Q: The target is a WD40 repeat domain-containing protein from Suillus luteus UH-Slu-Lm8-n1: MSQLIPSTTPIRTFEDREGKVMTVAIFPNRPRMVTGSDDKTLRLWDLETGVVLKKMEGHCSEVWALAVSRDGRMIASGDFDGQFIAWHGETGESLIT

The starting antibody Fv, numbered sequentially along each chain, is: VH: QVQLVQSGAEVKKPGASVKVSCKASGFISEGDFIHWVRQAPGQRLEWMGWILPNYDLEIYDAKFQGRVTITRDTSASTAYMELSSLRSEDTAVYYCARSTVDRNAFDVWGQGTLVTVSS VL: DIVMTQSPDSLAVSLGERATINCKSSQSLSSSGSTARVLAWYQQKPGQPPKLLIYWNSNRASGVPDRFSGSGSGTDFTLTISSLQAEDVAVYYCKQGVVYFTFGGGTKVEIK

Structure prediction before any mutation:
């Protein structure tokens, strides 16, 4: 979440295909991450293969706040309208809006 | 009208743990967050984490990630905050507060619990 | 981590005069031209818990007098007390958040 080392990763190139990436969270204990974008979506990534596992839709504004729970089972996201959504960490399916 | 009532003041020695309770009276909906915020004497408010009780989802500030545990007892309408490995710097008033999903503002606060850590 | 920086640290204002409290975030809290709905303001008097004043950047909470107003966008936010009253002596905090939350350092308002 708070990593600020853009010079060591092509994240901008990798993420520019669908919109500007606003935020990133790394899962504990597995090679997986979730990104939030100004296109109002999240993406769940497999870091070993580089593929998108799930495009996660539901936000009505740019997704800029993101956390993965301590055990990796849940993703929490927030947008510029202050909307909060919780998601399953394994599937990327939404739980609440 | 919702009220949050916290457990009483505690005096602890370094290395101990403290568990503070926060009991809700009145209706707390399934979309309500319970936050924990502390304030050392003369210092700013410091957010520690929240729980969304109906989903067993807790998020913690990175500063407290390894020392804080927020839990709940739904049958008692009570949330708990446990802080371990206490140091003198943990001397503070600990507040619980409620927010709703659609506001993200802390509109109901507990009265605060003073935790004093001294040798 | 988003840092919220308040200025000034303390402010002395004559009764009936305007008090202006600034809060700056380390990154934008809104889209260009949009209000920052994640921003709130709190008032805290000695020995009391904080009290919500403003939510969604500019909306007064129930029971908050008209003299309190919030404004700003992007990284720069302001709480204004249009005509300071004696009961407004307190410390004021801005706060941002939707998932993680950060408070500003506080601004103490006193009567000059």
């Amino acid at each position: 979440m708070s990593q600020l080392i853009p010079s060591t990763t092509p994240i901008r190139t990798f993420e520019d295909r669908e919109g500007k990436v606003m935020t990133v969270a790394i899962f504990p204990n597995r090679p997986r991450m979730v990104t939030g974008s100004d296109d109002k979506t999240l993406r769940l990534w497999d870091l070993e293969t580089g593929v998108v596992l799930k495009k996660m839709e539901g936000h009505c504004s740019e997704v800029w706040a993101l956390a993965v729970s301590r055990d990796g089972r849940m993703i929490a996201s927030g947008d510029f309208d202050g909307q909060f959504i919780a998601w399953h960490g394994e599937t990327g399916e939404s739980l609440i809006t | 009208q919702v009220q949050l009532v916290q457990s009483g003041a505690e005096v602890k020695k370094p290395g101990a743990s403290v568990k503070v309770s926060c009991k809700a009276s009145g209706f707390i909906s399934e979309g309500d967050f319970i936050h924990w915020v502390r304030q050392a004497p003369g210092q700013r408010l410091e957010w520690m984490g929240w729980i969304l009780p109906n989903y067993d989802l807790e998020i913690y500030d990175a500063k407290f990630q390894g020392r804080v545990t927020i839990t709940r007892d739904t049958s008692a309408s009570t949330a708990y905050m446990e802080l371990s490995s206490l140091r003198s710097e943990d001397t503070a008033v600990y507040y619980c507060a409620r927010s709703t999903v659609d506001r993200n503002a802390f509109d109901v606060w507990g009265q605060g619990t003073l935790v004093t850590v001294s040798s | 981590d988003i840092v919220m920086t308040q200025s000034p640290d303390s402010l002395a204002v004559s009764l009936g005069e305007r008090a202006t409290i600034n809060c700056k975030s380390s990154q934008s809290l809104s889209s260009s031209g949009s209000t920052a709905r994640v921003l709130a303001w709190y008032q805290q008097k000695p020995g009391q818990p904080p009290k919500l004043l403003i939510y969604w950047n500019s909306n007064r909470a129930s029971g908050v007098p008209d003299r309190f107003s919030g404004s700003g966008s992007g990284t720069d936010f302001t709480l204004t007390i249009s005509s300071l009253q004696a009961e407004d002596v307190a410390v004021y905090y801005c706060k941002q958040g939707v998932v993680y939350f950060t408070f500003g350092g506080g601004t103490k308002v006193e009567i000059k």

A: Every structure and binding effect discussed here comes from computation rather than experiment.

Q: What does VL Gln96→Tyr do?

A: Predicted affinity decreases. In CDR-L3, the glutamine only grazes target Trp64, whereas the tyrosine rests against it. Some packing appears elsewhere, but hydrogen bonds from VH Gln65 to target Arg70 and from VH Asn104 to target Gly82 disappear, which may outweigh the gain.

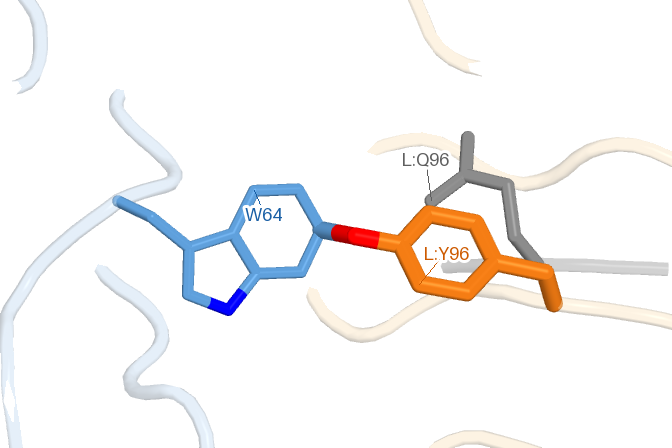
VL Gln96→Tyr beside target Trp64, with the old side chain gray, the new one orange and the target blue. Throughout, dashed lines are the polar contacts of just the one model drawn; some don't hold up in repeat predictions, and the text doesn't count them.

Q: How about VL Asn57→Leu, in CDR-L2?

A: Computed binding stays about level. Neither side chain keeps any contact with the target, so the starting sequence remains the best design so far.

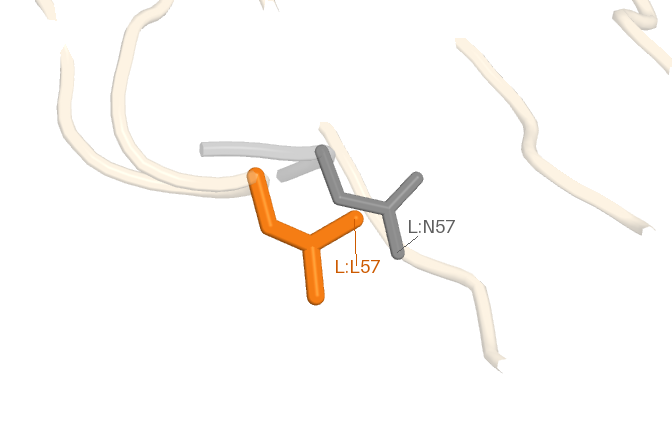
VL Asn57→Leu, with no target residue near enough to draw.

Q: What happens with VH Tyr55→Phe/Leu57→Ile, in CDR-H2?

A: The pair is predicted to impair binding and is dropped. VH position 55 still lies against target Ile96, and VH position 57 against target Met74. The contacts do not explain the loss, and neither mutation can be singled out.

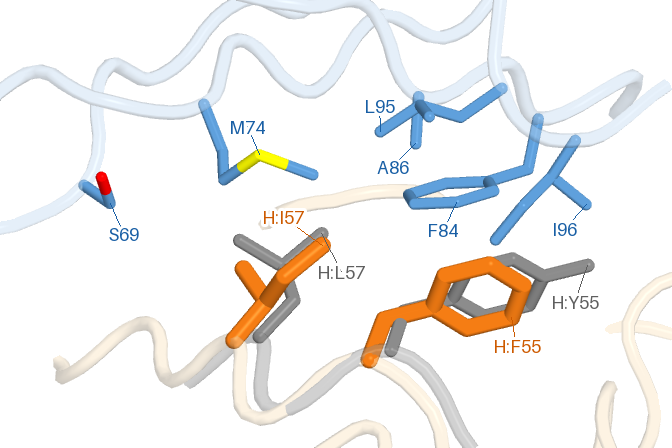
VH Tyr55→Phe/Leu57→Ile near target Met74, Phe84, Leu95 and Ile96.

Q: And VH Ile59→Leu/VL Arg37→Gln?

A: Computed binding goes down sharply. Beforehand, VH Ile59 in CDR-H2 meets target Ala67, and VL Arg37 in CDR-L1 leans on target Asp81. This candidate cannot be placed reliably on the target, so its contacts are unknown. Altered branching could matter, as could removing a positive charge beside an aspartate.

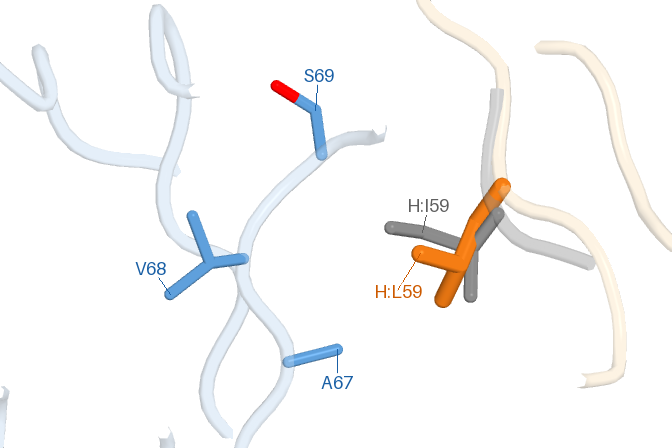
VH Ile59→Leu laid onto the earlier design's pose, near target Ala67, Val68 and Ser69.

Q: What about VL Ser31→Phe, in CDR-L1?

A: It is predicted to be harmful. The serine skims target Ser61, Glu62 and Phe80, while the ring presses against the latter two. Meanwhile, VH Gln65 and VH Val68 lose their backbone hydrogen bonds to target Arg70, suggesting that bulk here shifts how the whole Fv sits.

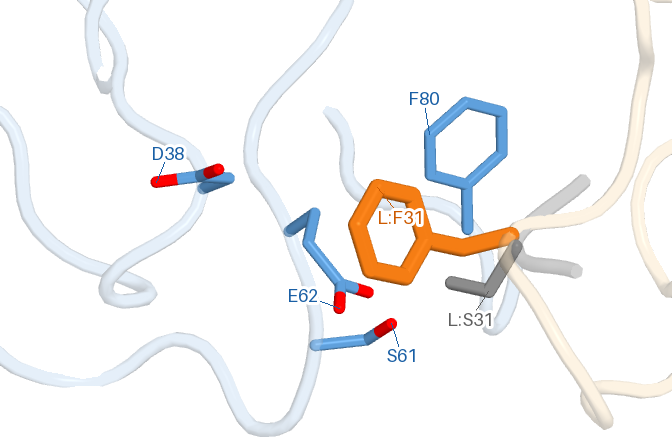
VL Ser31→Phe near target Ser61, Glu62 and Phe80.

Q: How does VH Leu57→Met/Glu58→Asp fare?

A: Predicted affinity increases, making this the best design so far. The leucine lies against target Met74, but the methionine also reaches target Ser69, Ile75 and Ala76. The glutamate only brushes target Ser69, whereas the aspartate forms a salt bridge with target Arg70.

Elsewhere, VH Tyr55 gains contact with target Met74 and VH Val101 with target Phe84, although the backbone bonds from VH Gln65 and VH Val68 to target Arg70 are lost. Broader packing and charge pairing may both help, but this candidate cannot separate them.

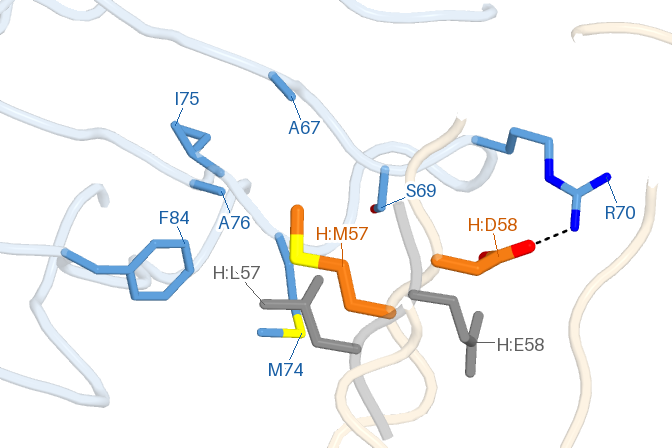
VH Leu57→Met/Glu58→Asp near target Ser69, Arg70, Met74, Ile75 and Ala76.

Q: On that background, what does VL Ser28→Tyr do?

A: Predicted affinity hardly moves, and the mutation is not kept. This CDR-L1 serine sits at the fringe of target Phe80. The tyrosine makes only glancing contact with that residue and target Trp64, so its ring probably buries little surface.

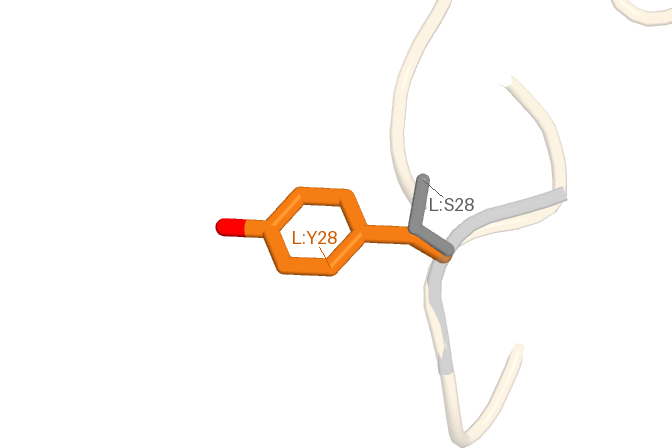
VL Ser28→Tyr, with no target residue near enough to draw.

Q: And VL Val98→Asn, in CDR-L3?

A: It is predicted to be harmless but no better, so valine stays. The valine nestles among target Trp64, Gly78, Gly82 and Phe84. The asparagine still meets target Gly78 and hydrogen-bonds to target Trp64 and the backbone of target Asp79 and Gln83, while VL Ser31 loses a hydrogen bond to target Glu62. The new bonds may just repay those losses and the cost of burying a polar group.

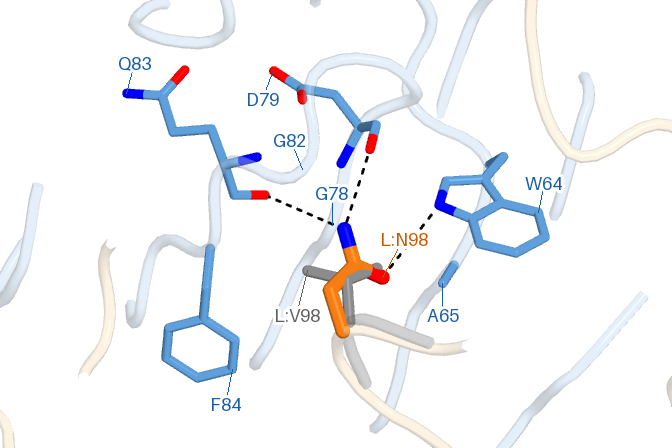
VL Val98→Asn among target Trp64, Gly78, Asp79, Gln83 and Phe84.

Q: What comes of VH Val101→Ile, in CDR-H3?

A: Computed binding is essentially unchanged, and valine is retained. Both side chains rest on target Phe84 and Ile96, so the extra carbon finds no new partner.

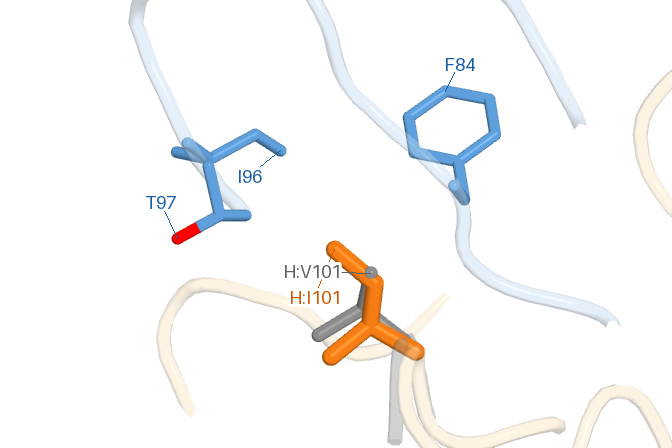
VH Val101→Ile beside target Phe84, Ile96 and Thr97.

Q: How about VL Ser31→Thr?

A: This mutation is predicted to impair binding. In the best design so far, the serine hydrogen-bonds to target Glu62, but the threonine lies against target Phe80 instead. As with phenylalanine, added bulk may keep the loop from settling favorably.

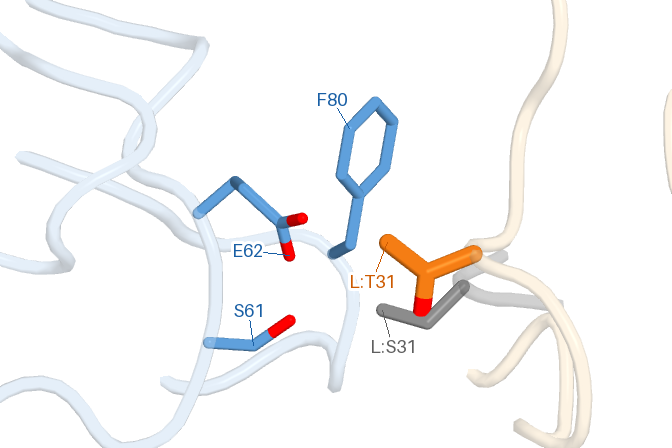
VL Ser31→Thr near target Ser61, Glu62 and Phe80.

Q: What does VH Phe33→Val/VL Val98→Phe do?

A: Predicted affinity decreases greatly. VH Phe33, in CDR-H1, and VL Val98 both contact target Phe84 beforehand, and the valine also fits against target Trp64, Gly78 and Gly82. No dependable bound structure emerges for the candidate. Removing one ring could leave a gap and adding the other could cause crowding, but either explanation is conjecture.

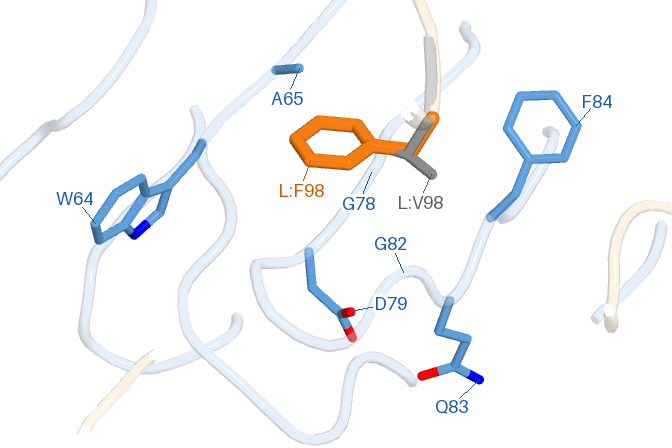
VL Val98→Phe among target Trp64, Gly78, Gly82 and Phe84.

Q: And VL Ser31→Gly?

A: Computed binding goes up, and this becomes the best design so far. The glycine gives up the serine's hydrogen bond and only skims target Glu62 and Phe80. However, neighboring VL Ser32 now bonds to target Glu62 through both backbone and side chain, and VH Leu52 gains contact with target Phe84. Glycine's small size and backbone freedom plausibly let the loop present its neighbor better, which also fits the losses with threonine and phenylalanine.

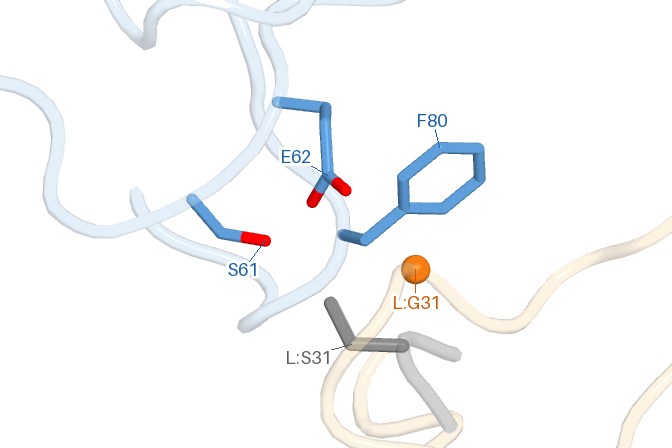
VL Ser31→Gly near target Ser61, Glu62 and Phe80.

Q: With that glycine in place, what about VH Phe33→Asp?

A: The change is predicted to be harmful. The ring sits against target Phe84, whereas the aspartate finds no lasting partner. VH Met57 picks up target Ala67 and Val68, but VH Trp50 loses target Ala76, and VH Leu52 and VH Tyr55 lose target Ile96. A short, charged side chain seems poorly suited to this hydrophobic patch.

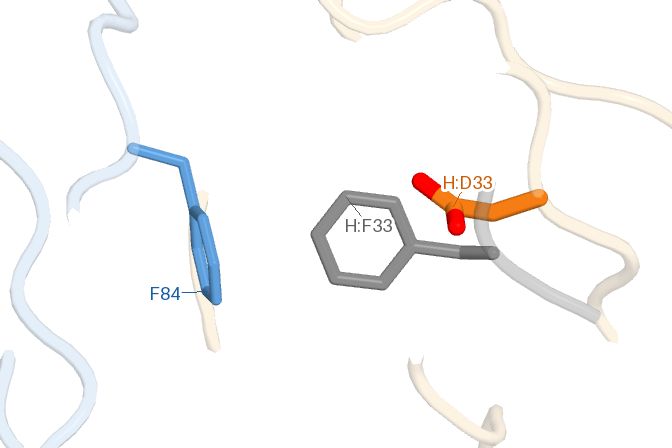
VH Phe33→Asp beside target Phe84.

Q: How does VH Leu52→Ile/VL Thr35→Ala fare?

A: Computed binding goes down. In CDR-H2, the leucine spans target Phe84 and Ile96, while the isoleucine keeps only the former. In CDR-L1, threonine and alanine both graze target Phe80, the alanine also brushing target Asp81. Again VH Met57 gains target Ala67 and Val68 as VH Trp50 loses target Ala76. Disturbed CDR-H2 packing is a possible cause, though neither mutation is isolated.

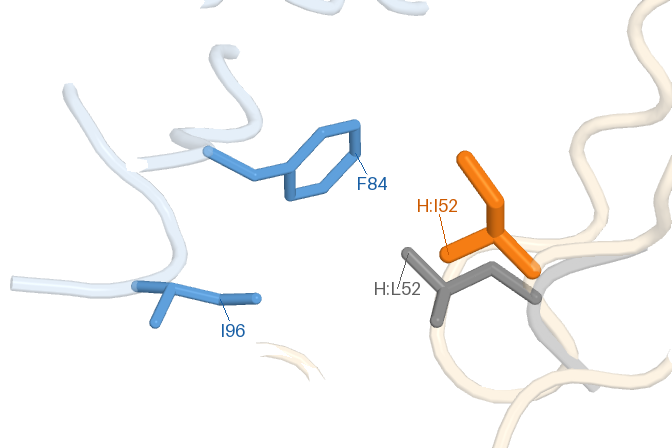
VH Leu52→Ile beside target Phe84 and Ile96.

Q: What does VH Val101→Ile do now that VL Gly31 is present?

A: Predicted affinity again holds steady, and valine stays. Either residue contacts target Phe84 in this background, with no apparent benefit from the larger one.

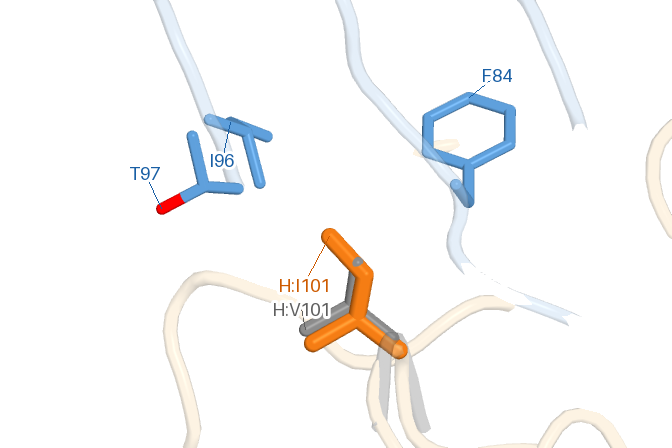
VH Val101→Ile near target Phe84, Ile96 and Thr97.

Q: What about VH Met57→Phe?

A: It is predicted to improve binding and joins the best design so far. The ring covers the same target residues as the methionine: Ser69, Met74, Ile75 and Ala76. VH Asp56 gains a backbone hydrogen bond to target Arg73, while VH Asp58 loses its salt bridge to target Arg70. A flat, rigid side chain may fit this surface more snugly than a flexible one, and the salt bridge appears dispensable here.

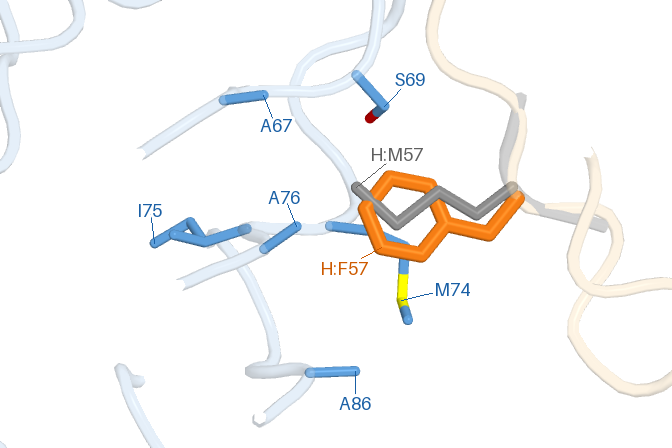
VH Met57→Phe near target Ser69, Met74, Ile75 and Ala76.

Q: And VH Phe57→Asn/VL Tyr100→Trp?

A: This pair is predicted to be very harmful. It replaces both the ring on the target's Met74 patch and the CDR-L3 tyrosine resting on target Ala67, and the resulting complex is too uncertain to read for contacts. Lost hydrophobic cover, crowding by tryptophan or both could be responsible.

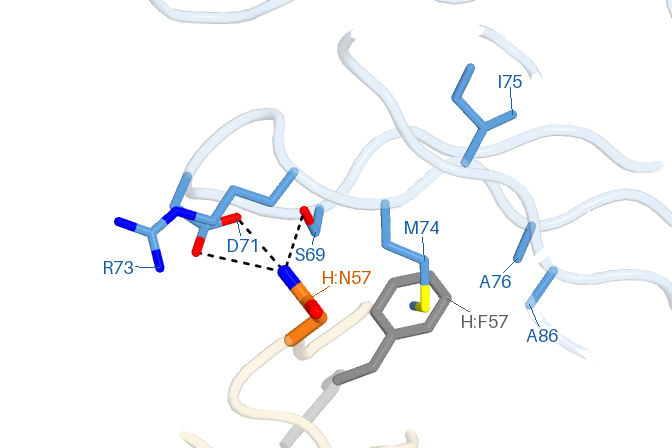
VH Phe57→Asn near target Ser69, Arg73, Met74, Ile75 and Ala76.

Q: What happens with VH Val101→Leu?

A: Computed binding is about the same, so the mutation is left out. The valine touches target Phe84 and Thr97, and the leucine target Phe84 and Ile96, apparently an even trade.

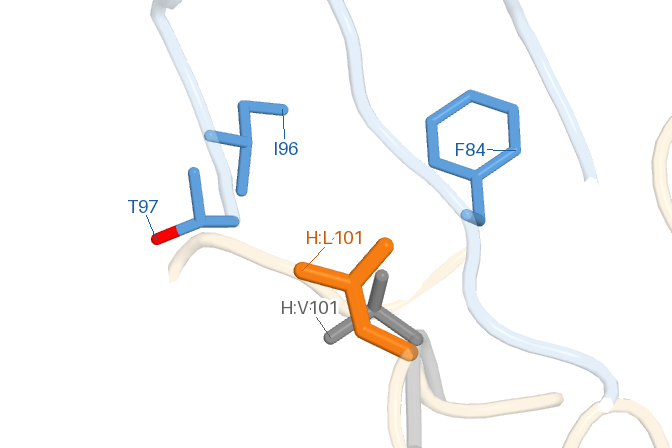
VH Val101→Leu beside target Phe84, Ile96 and Thr97.

Q: Which design comes out best overall?

A: The one carrying VH Leu57→Phe/Glu58→Asp and VL Ser31→Gly. Its predicted binding is far better than the starting design's, and its interface is modelled with confidence. Its sequence is: VH: QVQLVQSGAEVKKPGASVKVSCKASGFISEGDFIHWVRQAPGQRLEWMGWILPNYDFDIYDAKFQGRVTITRDTSASTAYMELSSLRSEDTAVYYCARSTVDRNAFDVWGQGTLVTVSS VL: DIVMTQSPDSLAVSLGERATINCKSSQSLSGSGSTARVLAWYQQKPGQPPKLLIYWNSNRASGVPDRFSGSGSGTDFTLTISSLQAEDVAVYYCKQGVVYFTFGGGTKVEIK

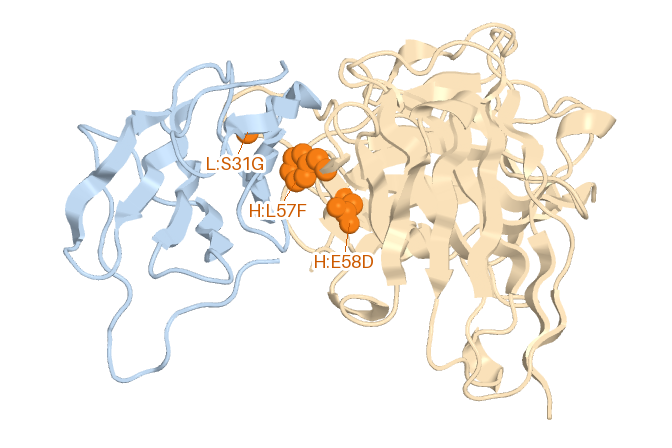
The final complex, with the target pale blue, the binder pale orange and side chains that differ from the start as orange spheres.

Q: What does this target want from a binder?

A: The predictions favor hydrophobic cover over its strands. Target Phe84 is surrounded by VH Phe33, Trp50, Leu52 and Val101 and by VL Val98 and Val99, while target Trp64 meets VL Ile2, Val38 and Val98. VH Ile59 and VL Tyr100 share target Ala67, and VH Tyr55 covers target Met74, Leu95 and Ile96. At VH position 57, phenylalanine does best of the residues tried.

Along the target's loops, the models favor glycine at VL position 31, with VL Ser32 bonding to target Glu62, VL Arg37 lying against target Asp81 and the VH Asp56 backbone bonding to target Arg73. There is some latitude elsewhere: VH position 101 accepts valine, isoleucine or leucine, and VL position 98 accepts asparagine.

The predictions argue against larger residues at VL position 31, tyrosine at VL position 96 and aspartate at VH position 33. The steepest computed losses all come from replacing a VH and a VL contact residue together, and even conservative paired swaps can lower predicted affinity. An added contact is best judged alongside whatever it displaces elsewhere in the interface.